Designing an antibody Fv against a bacterial cupin

The target is a bacterial protein containing a cupin type-2 domain, a small barrel of beta strands. The site of interest is a histidine-lined pocket, together with the strands and loops around its mouth.

The target sequence, possibly one domain of a longer protein, is: MDVTNYFPGDEMNLIDLGDGIKRKVTAYSDNLMCVEVHFEEGAVGALHSHPHEQITYILSGRFEFNIGGTKKILSAGDSTYKQPNIEHGAVCLEPGVLLDIFTPSRADFL

The starting binder pairs heavy-chain and light-chain variable domains: VH: QVQLKQSGAELVRPGASVKLSCKASGYDFTYYYINWLKKRPGQGLEWIARINPYSGKVYYNENFKDKATLTAEKSSSNVYMQLSSLTSEDSAVYFCARQFIDYEGGYTYVMDVWGTGTTVTVSS VL: DIVMTQSQKFMSTSGGDRVSITCKTSQNVGSNVAWFQQKPGQSPKLLIYSASNRFTGVSDRFTGSGSGTEFIFTISYAQSEDLADYFCHQQEGDLSTFGAGTKLELK

This is the structural model for those sequences.
Amino acid sequence: MDVTNYFPGDEMNLIDLGDGIKRKVTAYSDNLMCVEVHFEEGAVGALHSHPHEQITYILSGRFEFNIGGTKKILSAGDSTYKQPNIEHGAVCLEPGVLLDIFTPSRADFL
Amino acid sequence: QVQLKQSGAELVRPGASVKLSCKASGYDFTYYYINWLKKRPGQGLEWIARINPYSGKVYYNENFKDKATLTAEKSSSNVYMQLSSLTSEDSAVYFCARQFIDYEGGYTYVMDVWGTGTTVTVSS
Amino acid sequence: DIVMTQSQKFMSTSGGDRVSITCKTSQNVGSNVAWFQQKPGQSPKLLIYSASNRFTGVSDRFTGSGSGTEFIFTISYAQSEDLADYFCHQQEGDLSTFGAGTKLELK
């Protein structure tokens, strides 16, 4: 199987999801995926769940996260962990970018 | 469980205004968007607008920018749509629908929960 | 704005037959198409999202396919309970649009 090791950022597409949210897959394999999610101020990422285990690192901005019903305000440099199938979402308080890391990979993003 | 309850039928005169309500229950109101839609007999659904109930930001169909005004009241979990300068063309059933936005899913917009509709009749 | 075209306004069924409804988009929307059913006097009901995914509780008689600019909704064995209006929907960016609808009638 061929393995891709280099993902130049200008070759990866920023996809407009609407309602103030854009997304870019930055790198991936079968087992690991890294995604940028760009939020305008006030944009809402609805509560949802998925079987993928996830870490989010906040690259910039300020966000209210809701994870399993517990809300917390986080800023650049902070991180979250989401276990499989836990309900979670985010509200953008100040414009910013989240770096989402999933295992396994999100094939539905490709 | 998760419900959108819409206000009752309206009988109004041409030139008047009407304010329709959509009350959400059973979920976290600020984490989901609300759409308003128009349905006339024998016609398809027309999307009017969508409101972010956290920020109050509204995305309007250009055709409805001068007709509809959306607001949200977080404390009561209500979304409102005011229709102005009513004409016979505004007689329809109006629906509110919750939009599921999953920024981590393959597709971010699913209108999964609908209100039962409010009939507006504009009579001369 | 993205225009959604359902070229067939009406479709007829004798019951038990396969019915397919086409929705064409004026520009590429990837797989960002949903299908709704509306029976007289009722609210719309989501059947298919993301072009091909059945929503929770939807019969496997309903399927969706397509990507880009052409999408197909299929009822494998039409039943009297399937007599309704069917609408395609998309949201690319901020704006949402619907097809004009296709009414499924008894022949």
């Amino acid at each position: 199987m061929d393995v891709t090791n280099y993902f130049p950022g200008d070759e990866m597409n920023l996809i407009d999801l609407g309602d103030g949210i854009k997304r870019k897959v930055t790198a991936y394999s079968d087992n690991l995926m890294c995604v940028e999610v760009h939020f305008e101020e006030g944009a809402v990422g609805a509560l949802h769940s998925h079987p993928h285990e996830q870490i989010t690192y906040i690259l910039s901005g300020r966000f209210e996260f809701n994870i399993g019903g517990t809300k917390k305000i986080l800023s650049a440099g902070d991180s979250t962990y989401k276990q499989p199938n836990i309900e979670h979402g985010a509200v953008c308080l100040e414009p910013g970018v989240l770096l989402d890391i999933f295992t396994p990979s999100r094939a539905d993003f490709l | 469980q998760v419900q959108l309850k819409q206000s009752g039928a309206e009988l109004v005169r041409p030139g008047a205004s009407v304010k329709l309500s959509c009350k959400a229950s059973g979920y976290d109101f600020t984490y989901y968007y609300i759409n308003w839609l128009k349905k006339r007999p024998g016609q398809g659904l027309e999307w009017i607008a969508r409101i972010n109930p956290y920020s109050g930001k509204v995305y309007y169909n250009e055709n409805f920018k001068d007709k509809a005004t959306l607001t949200a009241e977080k404390s009561s979990s209500n979304v409102y749509m005011q229709l102005s300068s009513l004409t016979s063309e505004d007689s329809a059933v109006y629906f509110c629908a919750r939009q599921f936005i999953d920024y981590e899913g393959g597709y971010t917009y699913v209108m999964d929960v609908w209100g039962t509709g409010t009939t507006v009749t504009v009579s001369s | 704005d993205i225009v959604m075209t359902q070229s067939q306004k009406f479709m007829s069924t004798s019951g038990g037959d396969r019915v397919s409804i086409t929705c064409k988009t004026s520009q590429n929307v990837g797989s960002n198409v949903a299908w709704f059913q509306q029976k007289p006097g009722q609210s719309p009901k989501l059947l298919i999202y993301s072009a091909s995914n059945r929503f929770t509780g939807v019969s496997d008689r309903f399927t969706g396919s397509g990507s880009g600019t052409e999408f197909i909704f299929t009822i494998s064995y039409a039943q009297s309970e399937d007599l309704a209006d069917y609408f395609c929907h998309q949201q690319e960016g901020d704006l949402s649009t619907f097809g004009a609808g296709t009414k499924l009638e008894l022949k």

Numbering runs sequentially along each chain and follows no antibody convention. Every structure and outcome here is computed, and none has been confirmed by experiment.

In the starting model, the third heavy-chain loop reaches into the pocket, where its Glu104 meets target His48, His50, Gln54 and His88. The first two heavy-chain loops lie around target Val44 and Val91, while residues from both chains surround target Asp19.

What is your best estimate: does mutating heavy-chain tyrosine 32 to aspartate strengthen, weaken or preserve binding? It weakens it, by this prediction. The tyrosine, in the first loop, rests against target Ala46 and hydrogen-bonds to the backbone of Leu47. Aspartate only grazes target Val44 and Ala46, and heavy-chain Tyr103 loses its backbone hydrogen bond to target Arg23. A short, charged side chain seems a poor substitute for a ring on this nonpolar patch. The starting design remains the running best.

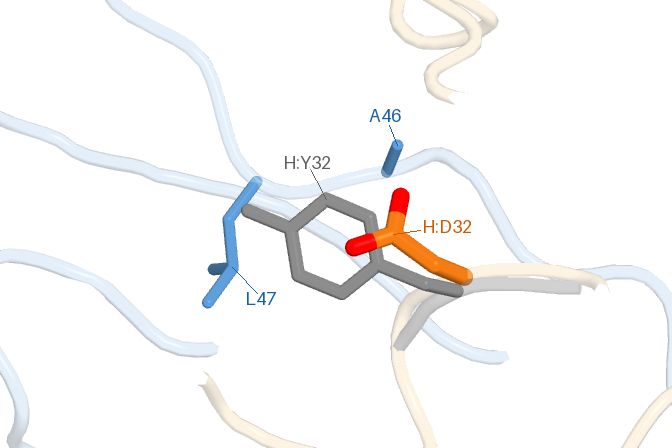
Heavy-chain tyrosine 32 to aspartate is shown with target Ala46 and Leu47, the old side chain in gray, the new in orange and target residues in blue. Each close-up shows one of several predicted models, with close polar atoms joined by dashes; the text counts only contacts that most of the models share.

Would you regret ordering a mutant with heavy-chain glycine 105 to isoleucine and light-chain aspartate 94 to asparagine? No, predicted binding improves. The glycine offers a backbone hydrogen bond to target Arg23. In the mutant, heavy-chain Gly106 supplies that bond, while the isoleucine settles against target His50, Arg106 and Phe109. In the third light-chain loop, asparagine keeps the hydrogen bond to the backbone of target Asp19 without placing a negative charge beside it. Added packing and reduced repulsion could each help, but their effects cannot be separated. Both mutations enter the running best.

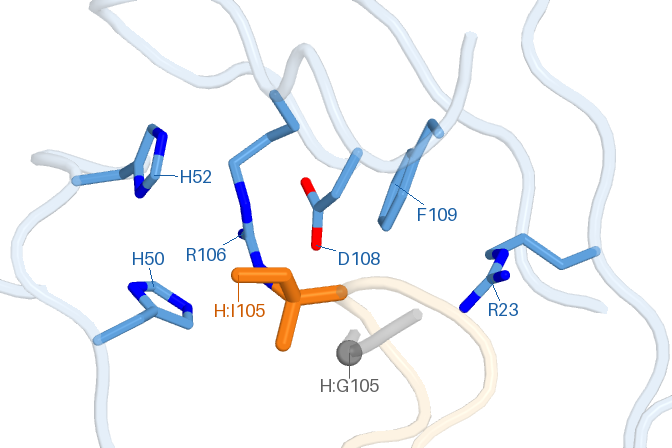
Heavy-chain glycine 105 to isoleucine is shown with target Arg23, His50, Arg106 and Phe109.

Would heavy-chain tyrosine 31 to arginine, heavy-chain asparagine 52 to glycine and light-chain glutamine 91 to leucine together compromise the binder's hold? Yes, severely, the prediction says. The mutant cannot be placed reliably on the target, so only the old contacts can guide us. Tyr31 lies against target Leu47, Asn66 and Gly89 through Val91, and hydrogen-bonds to Glu64. Asn52 bonds to the backbone of target Gly42, and Gln91 merely brushes target Asp19. The heavy-chain positions have more to lose, though the blame cannot be assigned.

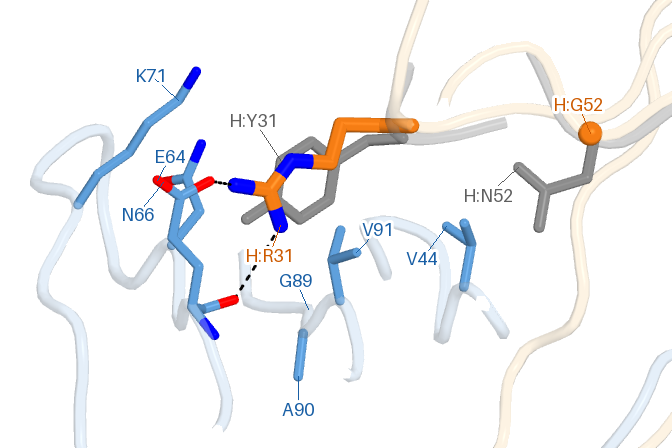
Heavy-chain tyrosine 31 to arginine and asparagine 52 to glycine are shown with target Val44, Glu64, Asn66 and Gly89 through Val91.

Does light-chain asparagine 53 to tyrosine sacrifice binding strength? No, computed strength is roughly preserved. This second-loop asparagine has no consistent target contact, and tyrosine only just reaches target Asp108. Meanwhile, packing on target Leu17 passes from heavy-chain Tyr107 to Tyr109. The position seems too peripheral to matter much, and the running best is unchanged.

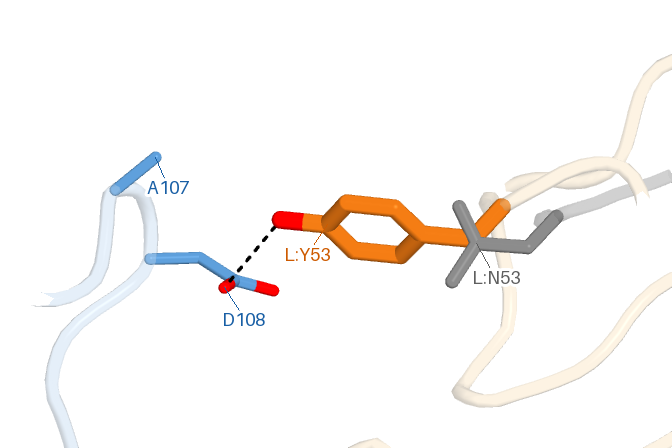
Light-chain asparagine 53 to tyrosine is shown with target Ala107 and Asp108.

Would you say heavy-chain tyrosine 54 to glycine favours or disfavours binding? It disfavours binding in the model. From the second loop, the ring covers target Gly42, Val44 and Val91, whereas glycine makes no lasting contact. The bond from heavy-chain Gly106 to target Arg23 also disappears. Uncovering the nonpolar patch is the likely cost, and the tyrosine stays.

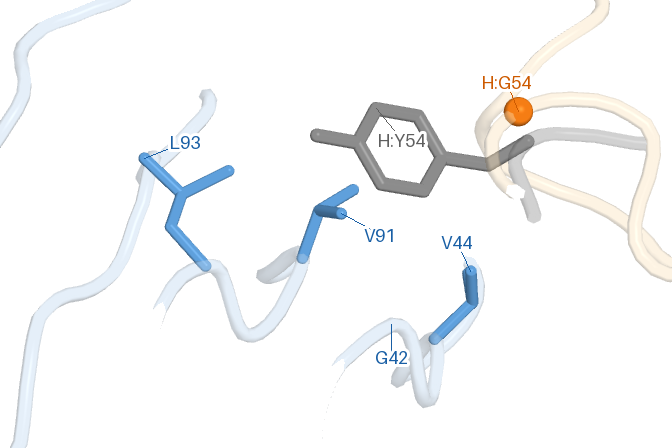
Heavy-chain tyrosine 54 to glycine is shown with target Gly42, Val44, Val91 and Leu93.

What would you expect from heavy-chain glutamate 104 to glutamine? Expect weaker binding, by the calculation. Glutamine keeps the hydrogen bonds to target His48, His50, Gln54 and His88, and turns a close approach of like charges with target Asp100 into a hydrogen bond. Although heavy-chain Gly106 loses its bond to target Arg23, the contacts do not really explain the decline. Perhaps the histidine cluster prefers a carboxylate. The running best keeps glutamate.

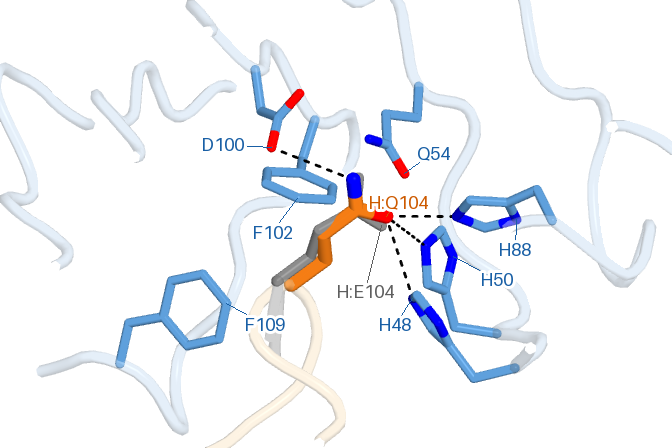
Heavy-chain glutamate 104 to glutamine is shown with target His48, His50, Gln54, His88 and Asp100.

By your estimate, does heavy-chain asparagine 52 to leucine strengthen, weaken or preserve binding? It weakens predicted binding greatly, and no dependable bound arrangement emerges. Leucine is similar in size, but its side chain cannot hydrogen-bond to the backbone of target Gly42. The earlier mutant with glycine here also lacks a reliable placement, suggesting that this bond helps seat the second loop. Asparagine stays.

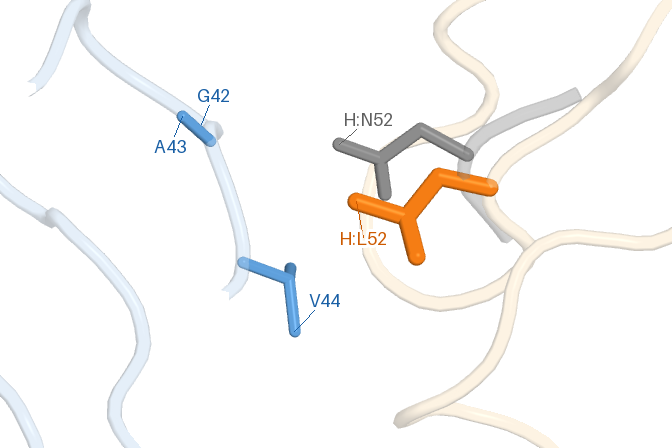
Heavy-chain asparagine 52 to leucine is shown with target Gly42, Ala43 and Val44.

Is heavy-chain tyrosine 31 to methionine, with heavy-chain isoleucine 105 to lysine, an order you would regret? Probably, since modelled binding gets far worse. Methionine still packs against target Leu47, Gly89 and Val91, but loses the hydrogen bonds to Glu64. Lysine only skims target Arg106, Asp108 and Phe109, giving up the isoleucine's packing and bringing a positive charge near an arginine. Either mutation could be costly, and neither is kept.

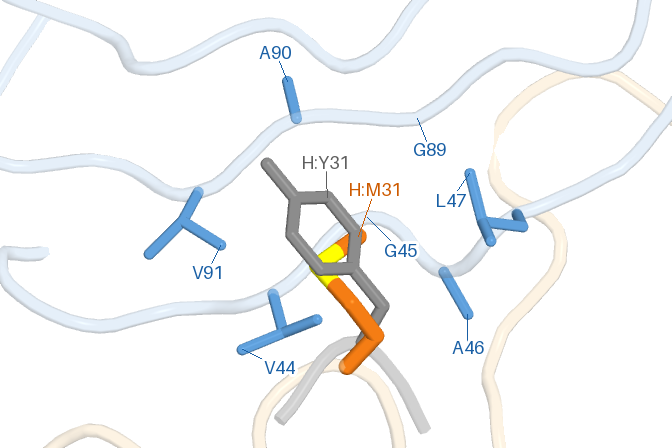
Heavy-chain tyrosine 31 to methionine is shown with target Val44 through Leu47 and Gly89 through Val91.

Are heavy-chain serine 55 to threonine and tyrosine 59 to arginine likely to compromise the hold? Yes, it is predicted to loosen. Both sit in the second loop region. Threonine touches target Gly42 as serine does, while arginine replaces the tyrosine's packing against target Asp19 with a salt bridge. That aspartate already pairs with heavy-chain Arg50, so an arginine arriving from position 59 may not repay the lost ring. The threonine could also contribute, and the running best stands.

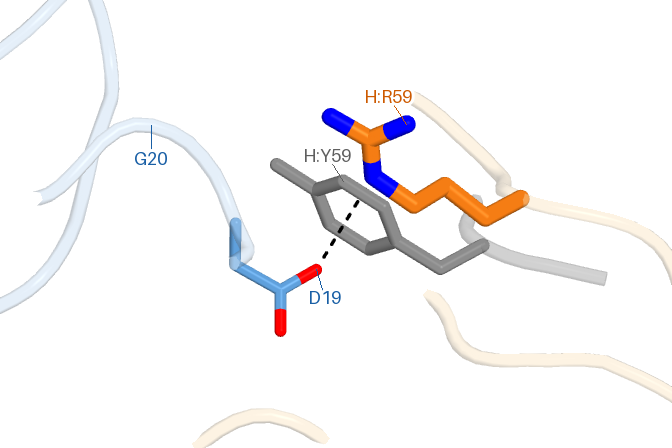
Heavy-chain tyrosine 59 to arginine is shown with target Asp19 and Gly20.

Does combining heavy-chain tyrosine 54 to leucine with heavy-chain serine 55 to glycine sacrifice strength? Yes, a great deal of predicted strength is lost. Of the tyrosine's target partners, leucine keeps only Val91, and glycine gives up the serine's contact with target Gly42. Neither position now covers Gly42, and glycine may also make the loop more flexible. The pair is dropped.

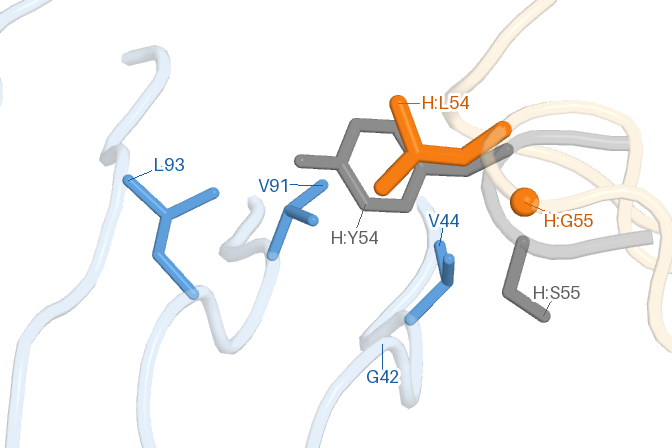
Heavy-chain tyrosine 54 to leucine and serine 55 to glycine are shown with target Gly42, Val44, Val91 and Leu93.

Take heavy-chain tyrosine 59 to leucine, phenylalanine 100 to methionine and aspartate 102 to tyrosine: does the set favour or disfavour binding? It disfavours binding, as computed. Leucine loses the contact with target Asp19. Methionine leaves target His48 and scarcely reaches Leu47. The new tyrosine finds no stable partner, whereas aspartate hydrogen-bonds to target His48 and forms a salt bridge with Arg106. With losses at every position, no single cause stands out, and none of the mutations is kept.

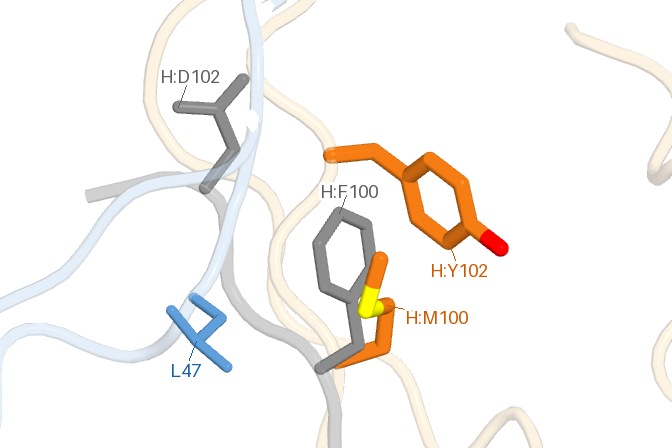
Heavy-chain aspartate 102 to tyrosine and phenylalanine 100 to methionine are shown with target Leu47, the old binder laid onto the new pose.

What would you expect if heavy-chain tyrosine 32 to phenylalanine were tested? Expect stronger binding, if the prediction holds. Both rings lie against target Leu47, so the contacts do not explain the gain. Taken with the aspartate mutant, this suggests that the patch suits a nonpolar ring and has little use for the hydroxyl. This mutant becomes the running best.

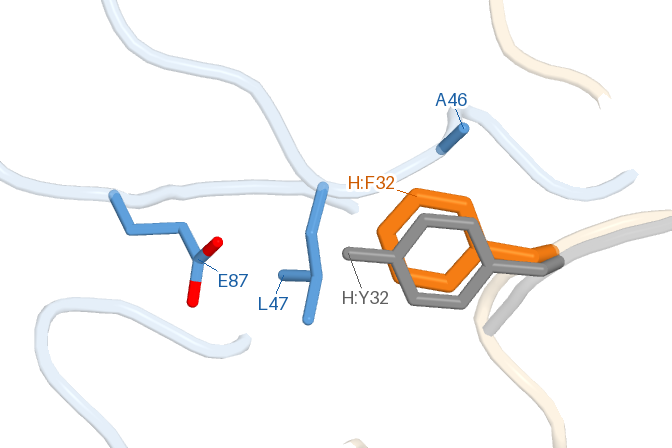
Heavy-chain tyrosine 32 to phenylalanine is shown with target Ala46, Leu47 and Glu87.

What is your estimate for heavy-chain isoleucine 101 to phenylalanine, with light-chain asparagine 53 to tyrosine and light-chain glutamine 91 to arginine: stronger, weaker or the same? Stronger, by the computed estimate. Phenylalanine rests on target Leu17 as isoleucine does, and Tyr53 makes no consistent contact. Arginine turns the glutamine's glancing contact with target Asp19 into a salt bridge. The gain comes even though heavy-chain Tyr33 lets go of target Val44. The salt bridge is a plausible cause, as is the larger side chain at 101, but neither is tested alone. All three mutations join the running best.

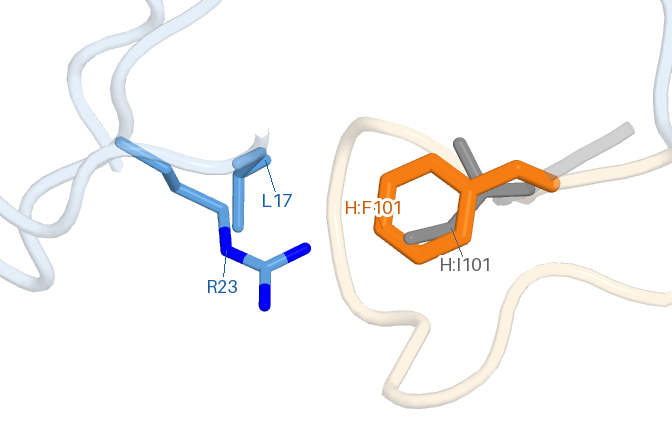
Heavy-chain isoleucine 101 to phenylalanine is shown with target Leu17 and Arg23.

Would you regret ordering heavy-chain threonine 30 to aspartate? Not really, as predicted binding is about the same. Either residue only brushes target Val44 and Val91, so the new charge can probably stay in water at the edge of the interface. The running best keeps threonine.

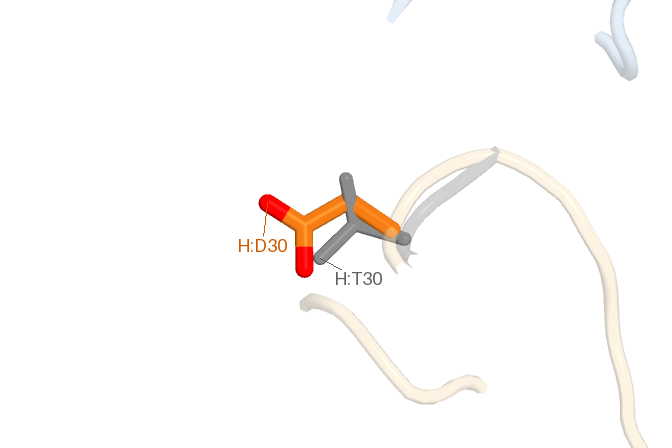
Heavy-chain threonine 30 to aspartate is shown, with no target residue near enough to draw.

The best design overall carries heavy-chain Phe32, Phe101 and Ile105 with light-chain Tyr53, Arg91 and Asn94. It is predicted to bind far better than the start, and its interface is modelled with confidence.

Its sequence is: VH: QVQLKQSGAELVRPGASVKLSCKASGYDFTYFYINWLKKRPGQGLEWIARINPYSGKVYYNENFKDKATLTAEKSSSNVYMQLSSLTSEDSAVYFCARQFFDYEIGYTYVMDVWGTGTTVTVSS VL: DIVMTQSQKFMSTSGGDRVSITCKTSQNVGSNVAWFQQKPGQSPKLLIYSASYRFTGVSDRFTGSGSGTEFIFTISYAQSEDLADYFCHQREGNLSTFGAGTKLELK

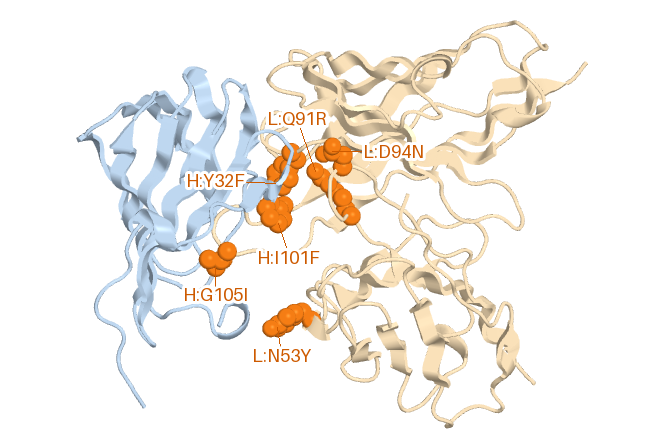
The whole final complex is shown with the target in pale blue, the binder in pale orange and the side chains that differ from the start as orange spheres.

So what does this target want from a binder? In the histidine pocket, the predictions favour glutamate at heavy-chain 104 over its neutral amide. At the pocket's mouth they favour heavy-chain Phe100, Asp102 and a hydrophobic residue such as isoleucine at 105. Around target Asp19 they favour heavy-chain Tyr59, a positive light-chain 91 and a neutral light-chain 94. The preferences at the mouth and around Asp19 rest on combined mutations and are less certain.

Along the outer strands, the predictions favour heavy-chain rings: phenylalanine at 32, tyrosine at 54 and probably tyrosine at 31, which both packs and hydrogen-bonds. They also favour asparagine at heavy-chain 52, bonded to the target backbone. Heavy-chain 30 and light-chain 53 appear tolerant of the changes tried. The predictions argue against shrinking those rings, putting charge on the nonpolar patch, or trading a well-placed polar side chain for a hydrophobic one merely because their sizes match.